# Designing a minibinder against a HicA family toxin

The site on this bacterial HicA family toxin, part of a type II toxin-antitoxin system, posed a mixed chemical problem. Its strands, loops and neighbouring helix placed small nonpolar side chains among hydroxyl groups, histidines and positive charges. A binder had to cover that surface while compensating polar groups for the water they lost.

Target sequence: MVALPACNGRAVIRALERPGFTVIRVAGSHHVMRHGAPPQRTVTVPMHNWHELKRATLASILRQADISVEAFFDLL

Starting binder, 93 residues: MRSVRAEIEAKDGSTLIITADEENAHFDSEALATMRADATIIDADGNEITLEGAQVDIYYDEDDDEWYVLIFAANGRDYEYIAGKIEIEIIEN

Computed backbone of the complex, before any changes:
Amino acid sequence: MVALPACNGRAVIRALERPGFTVIRVAGSHHVMRHGAPPQRTVTVPMHNWHELKRATLASILRQADISVEAFFDLL
Amino acid sequence: MRSVRAEIEAKDGSTLIITADEENAHFDSEALATMRADATIIDADGNEITLEGAQVDIYYDEDDDEWYVLIFAANGRDYEYIAGKIEIEIIEN
Repeated sequence: MVALPACNGRAVIRALERPGFTVIRVAGSHHVMRHGAPPQRTVTVPMHNWHELKRATLASILRQADISVEAFFDLL
Repeated sequence: MRSVRAEIEAKDGSTLIITADEENAHFDSEALATMRADATIIDADGNEITLEGAQVDIYYDEDDDEWYVLIFAANGRDYEYIAGKIEIEIIEN
């Protein structure tokens, strides 16, 4: 089982843009990202400048994005 | 089988009633919740809509010191609220 990486919200946003997520809105410090390819997926990413995301938060984002930890590593 | 019911008073005067089977609700220890849920939105004027099968994200924003409730409807409409009061209940069947 591959451990989740240490990364911040900006890194997550950049990584998710590669497979086609785009930021569609900002709600507070959170960026709402959407991938329009069926099935449509929407994820909410905390963006606190350079603060590292907690592991549970990152896990939740990847689950919402339907992206495996392995695939996420390839996108960093 | 348990269900999650959240009743949320939004700061714009809307009332949000969110209902999901527990298996479709994912909570983490950082108060970030995401769920596949039915959402009923009652605005300040009393107009009511029900959104079946929506994605509902509830999170605390530390920078704003506010609770956000985002609802992404199955038909593609998005709703954003800042919560004033949140009540969550686990319902046993």

All structures and effects described here came from computation, not from experiment. Each trial edited the working design, meaning the best binder so far.

## The strand contacts and their edges

Trial 1 made Y79N+E80R. Binder Y79 had grazed target R25, while binder E80 had formed a salt bridge with that arginine and rested against target A27. Predicted affinity fell, and the binder could not be placed reliably. Repulsion between arginines was a plausible cause, though the tyrosine's removal may also have mattered.

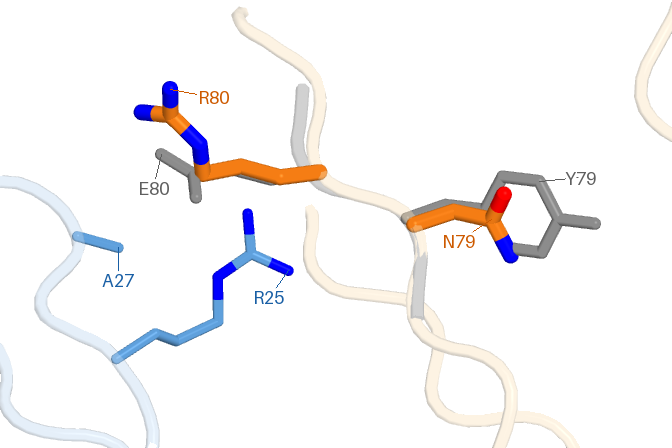
Y79N+E80R near target R25 and A27, with old side chains gray, new ones orange and target residues blue. In every panel, a dashed line is a polar contact in that particular model; some don't hold up in repeat predictions, and the text doesn't count them.

In trial 2, D57H+D63E replaced aspartates that had hydrogen-bonded to target T44 and H48, respectively. Predicted affinity stayed about level, and the edits were not kept. Binder H57 preserved the bond and lay against target V43 and T44, while binder E63 met target S29. Elsewhere, binder D28 gained a salt bridge to target R63 as binder E30 lost its own to target K54, suggesting that gains and losses cancelled.

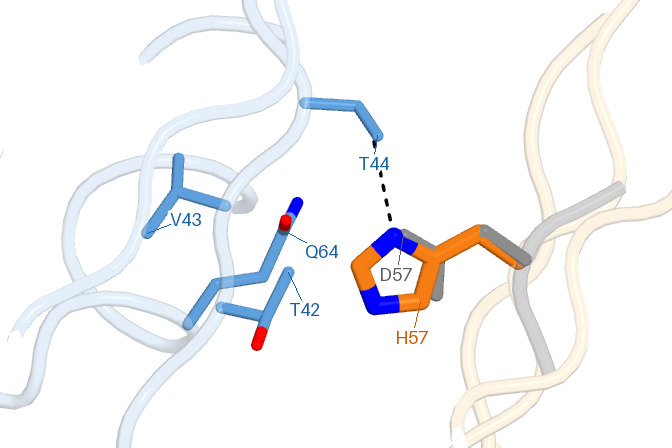
D57H beside target T42, V43 and T44.

Trial 3, Y68M, removed a ring that had covered target A27 and G28. The edit was predicted to weaken binding. No dependable complex emerged, but a flexible methionine probably covered these small residues less well than a flat ring.

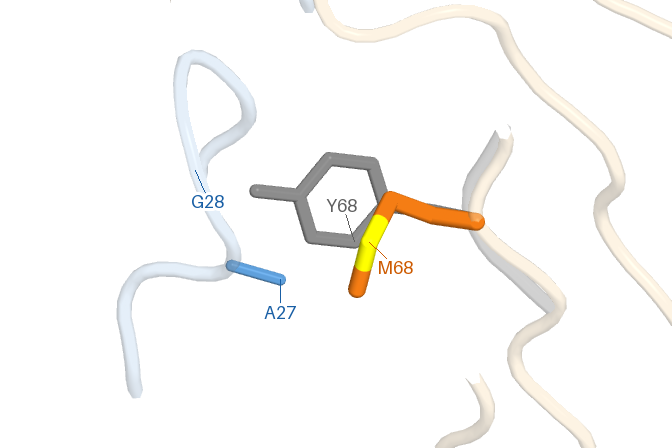
Y68M beside target A27 and G28.

## The helix-facing side and the sheet

Trial 4 introduced H26Q where the histidine had leaned on target R63. Predicted affinity hardly moved, so histidine stayed. The glutamine hydrogen-bonded to the same arginine, and binder D28 touched target T57, apparently an even exchange.

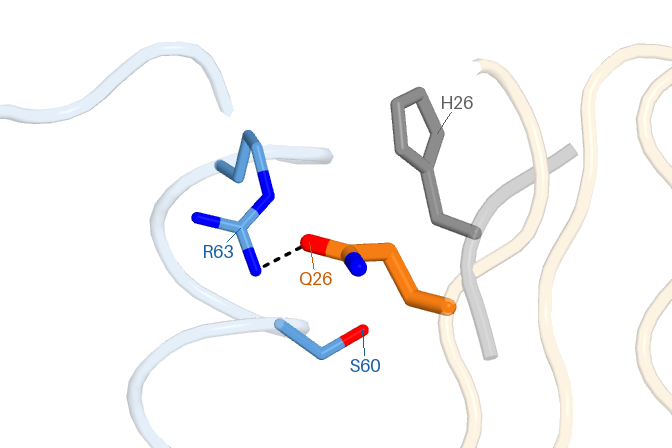
H26Q near target S60 and R63.

Trial 5 combined L32G+L70F. Binder L32 had brushed target T57 and S60, and binder L70 had sat against target A27. With predicted binding essentially unchanged, neither edit was retained. The glycine made no lasting contact, while the phenylalanine reached target A27 and V32. That gain may have been offset when binder Y59 lost its hydrogen bond to the target A27 backbone.

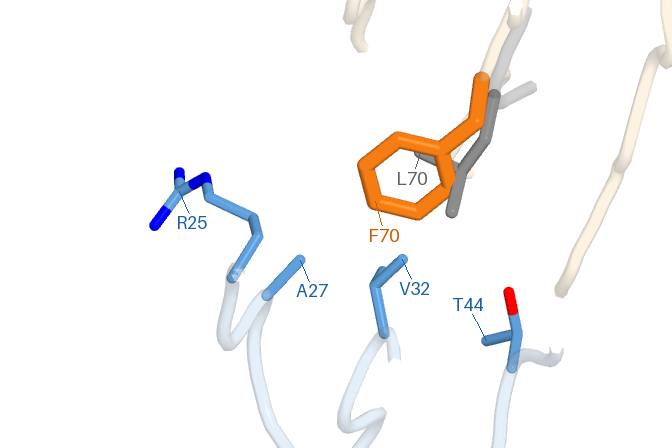
L70F among target R25, A27, V32 and T44.

In trial 6, D65G changed a residue with no persistent target contact. Predicted affinity was much the same, and the aspartate remained. Glycine also stayed clear of the target, which probably explained the indifference.

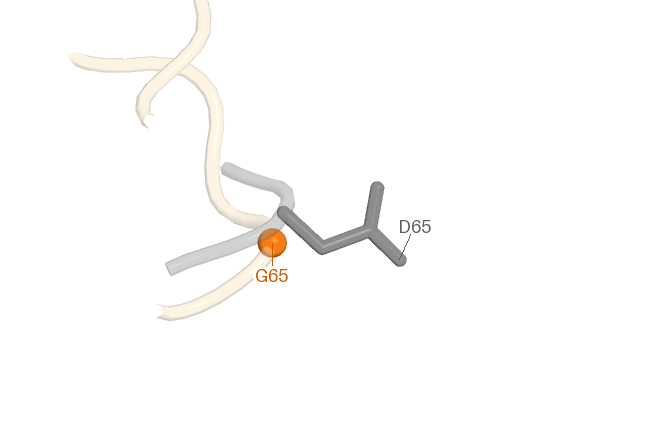
D65G, with no target residue near enough to show.

Trial 7 made D28N+D57T. Binder D28 had lightly touched target A56 and T57, and binder D57 had hydrogen-bonded to target T44. The pair was predicted to weaken binding and left the binder's placement uncertain. Lost negative charge near a basic target, or altered hydrogen-bond geometry, could have been responsible.

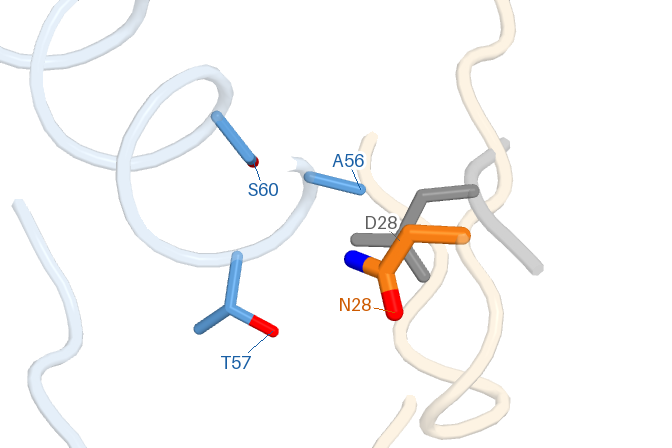
D28N near target A56, T57 and S60.

## The middle of the sheet and its polar border

Trial 8 tested A33V+L70Y. Binder A33 had lacked a stable target contact, whereas binder L70 had rested on target A27. Predicted affinity fell sharply, with no trustworthy arrangement to inspect. Since phenylalanine had been tolerated at binder position 70, the added hydroxyl was a suspect, but the valine could not be excluded.

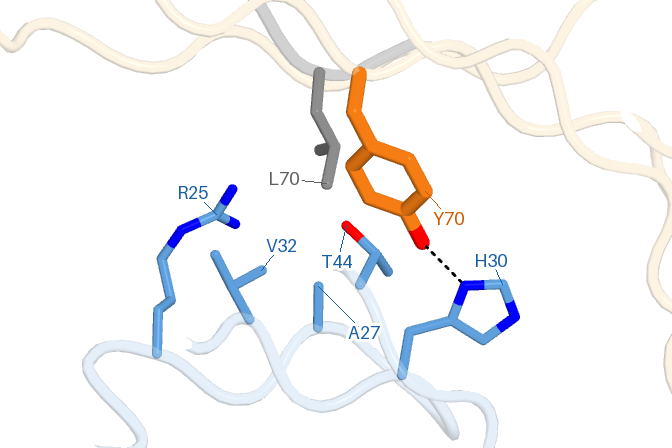
L70Y among target R25, A27, H30, V32 and T44.

Trial 9 shortened the same leucine, opposite target A27, with L70A alone. Predicted affinity dropped, and the complex could not be modelled with confidence. Alanine probably supplied too little nonpolar bulk to meet the target or support neighbouring binder rings.

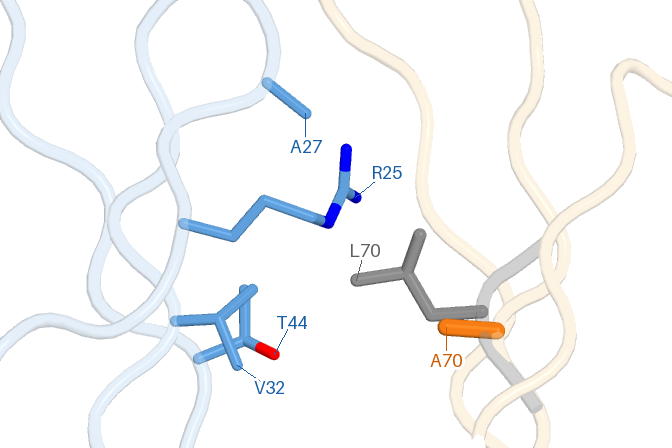
L70A facing target A27 and V32.

In trial 10, Q55E+D78E altered a glutamine hydrogen-bonded to the target T42 backbone and an aspartate paired with target R34. The edits were predicted to weaken binding greatly, and no reliable placement resulted. Glutamate lacks glutamine's hydrogen-bond donor and is longer than aspartate, so either interaction might have suffered.

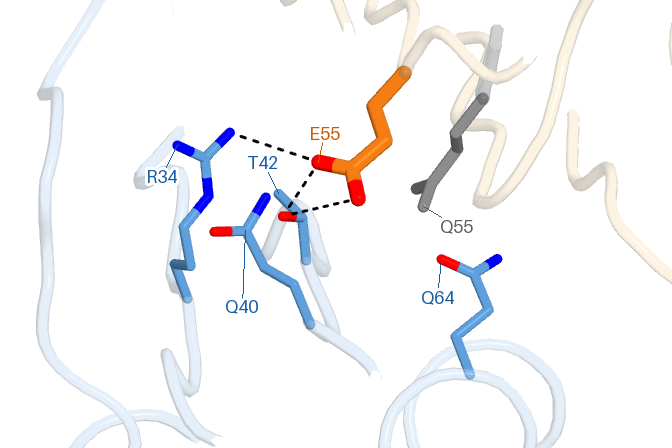
Q55E near target R34, Q40, T42 and Q64.

## Around target H30

Trial 11 applied Y59F to the still unchanged starting design. The tyrosine had lain against target H30 and T44 and hydrogen-bonded to the target A27 backbone. Predicted affinity rose markedly, and this became the working design. Phenylalanine fitted against target A27, H30 and T44, while binder D61 gained a hydrogen bond to target H30. A buried hydroxyl must repay the cost of shedding water, and this one may have failed to do so or hindered a closer fit.

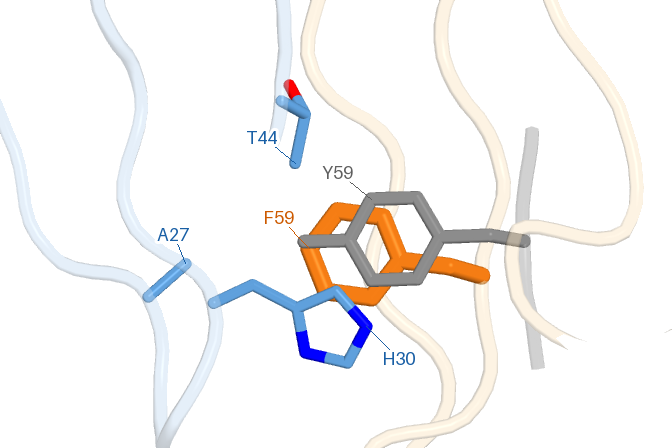
Y59F against target A27, H30 and T44.

Trial 12 made A31E+D63S. Binder A31 had made no sustained contact, and binder D63 by then rested against target S29. The pair was predicted to strengthen binding and was carried forward. Binder E31 hydrogen-bonded to target T57 and the target K54 backbone, and its own backbone bonded to target H30. Binder S63 bonded to the target S29 backbone. These polar links probably helped, although neither edit was tested alone.

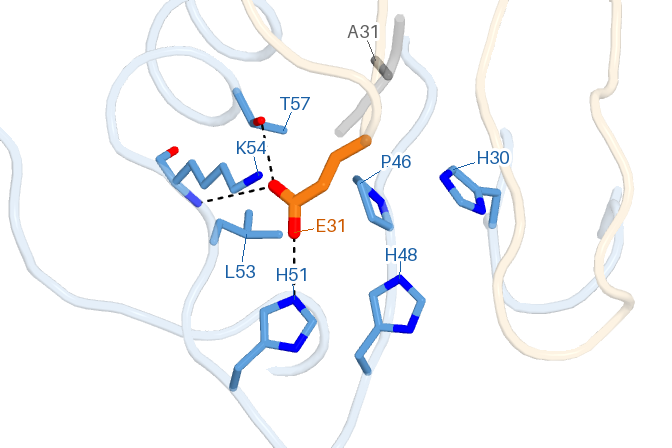
A31E near target H30, K54 and T57.

## Around target Q64

Trial 13 introduced Q55R+Y60F. Binder Q55 had touched target T42 and bonded to its backbone, while binder Y60 had skimmed target H30. Predicted affinity fell steeply. Both replacements kept those contacts, and the arginine added a hydrogen bond to target Q64. However, binder E31 lost its bond to target T57, binder T34 its bond to target Q64, and binder F59 its contact with target A27. The pair may have shifted the wider interface.

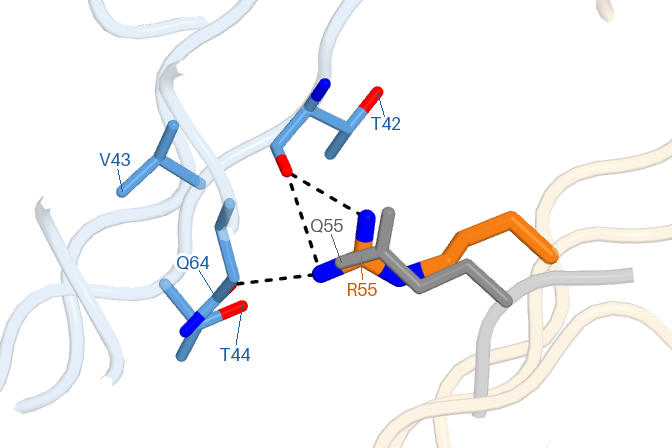
Q55R beside target T42, T44 and Q64.

In trial 14, F27L+M35P replaced a phenylalanine without regular target contact and a methionine that had just reached target Q64. Predicted affinity rose, and both edits joined the working design. The leucine stayed out of contact, while the proline settled against target Q64. Binder H26 moved from target R63 to target A56 and S60, and binder D28 formed a salt bridge with target K54. A stiffer loop or altered internal packing might have reseated this edge.

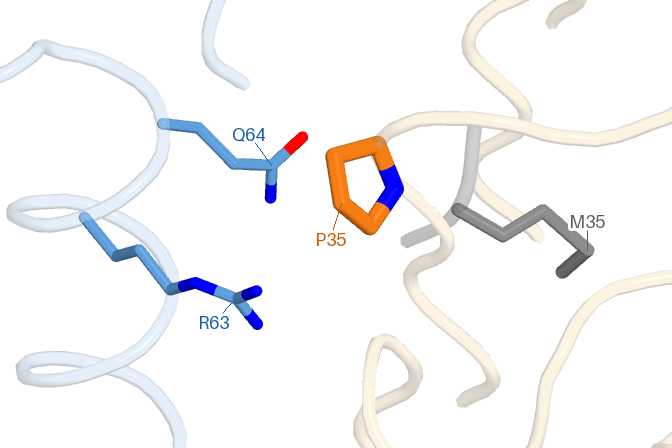
M35P beside target R63 and Q64.

## Across from target T44

Trial 15 made N24S+F59M. Binder N24 had no consistent target partner, whereas binder F59 had contacted target A27, H30 and T44. A large fall in predicted affinity followed. The serine remained unengaged, the methionine no longer reached target A27, and binder E31 lost its packing against target T57. Removal of the ring was the likelier cause, though it was not isolated.

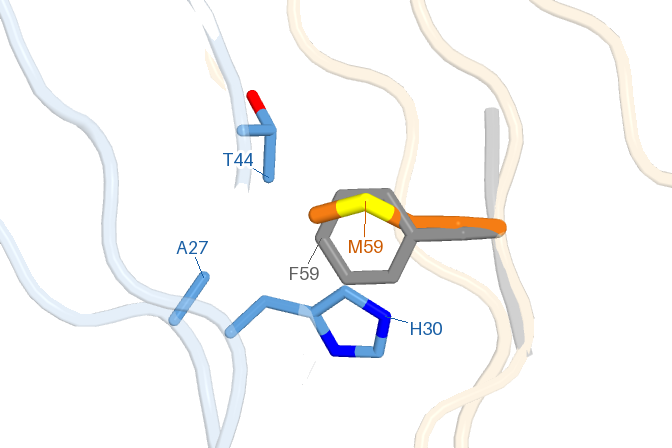
F59M facing target A27, H30 and T44.

Trial 16 combined D57P+L70Y. Binder D57 had hydrogen-bonded to target T44, and binder L70 by then only grazed target V32 and T44. The pair was predicted to weaken binding severely. Proline gave up the hydrogen bond, tyrosine pressed against target R25 and V32, and binder E31 lost its hold on target T57. Proline may have distorted its strand, and tyrosine may have suited the position poorly, as suspected in trial 8.

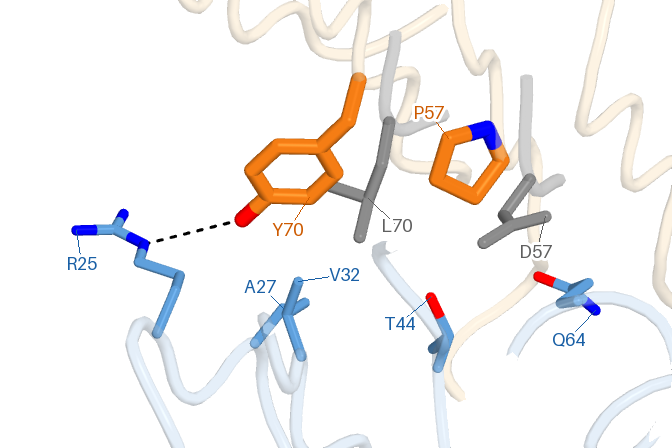
D57P+L70Y near target R25, V32 and T44.

## The interface as a whole

The best design came from trial 14 and carried F27L+A31E+M35P+Y59F+D63S, with predicted affinity far above that of the start.

Final sequence: MRSVRAEIEAKDGSTLIITADEENAHLDSEELATPRADATIIDADGNEITLEGAQVDIFYDESDDEWYVLIFAANGRDYEYIAGKIEIEIIEN

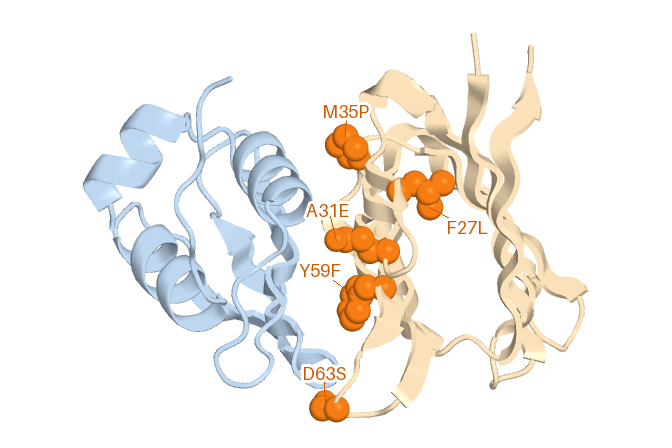
The final complex, with the target pale blue, the binder pale orange and changed side chains as orange spheres.

The predictions favored a nonpolar centre: phenylalanine at binder position 59 against target A27, H30 and T44, a ring at binder 68, and leucine or possibly phenylalanine at binder 70. Binder F72, never edited, covered target V32 and T42.

Around that centre, they favored hydrogen-bonding side chains, with binder Q55 and D57 facing target T42 and T44, binder D61 and S63 at the target S29 loop, and binder E31 at target T57. Binder H26 and P35 met the target helix. Acidic binder D28 and E30 paired with target K54, binder D78 with target R25 and R34, and binder E80 with target R25.

On the binder, the predictions argued against methionine at 68 and alanine at 70. Less certainly, because the edits came in pairs, they disfavored methionine at 59, tyrosine at 70, threonine or proline at 57, a charge at 55 and arginine at 80.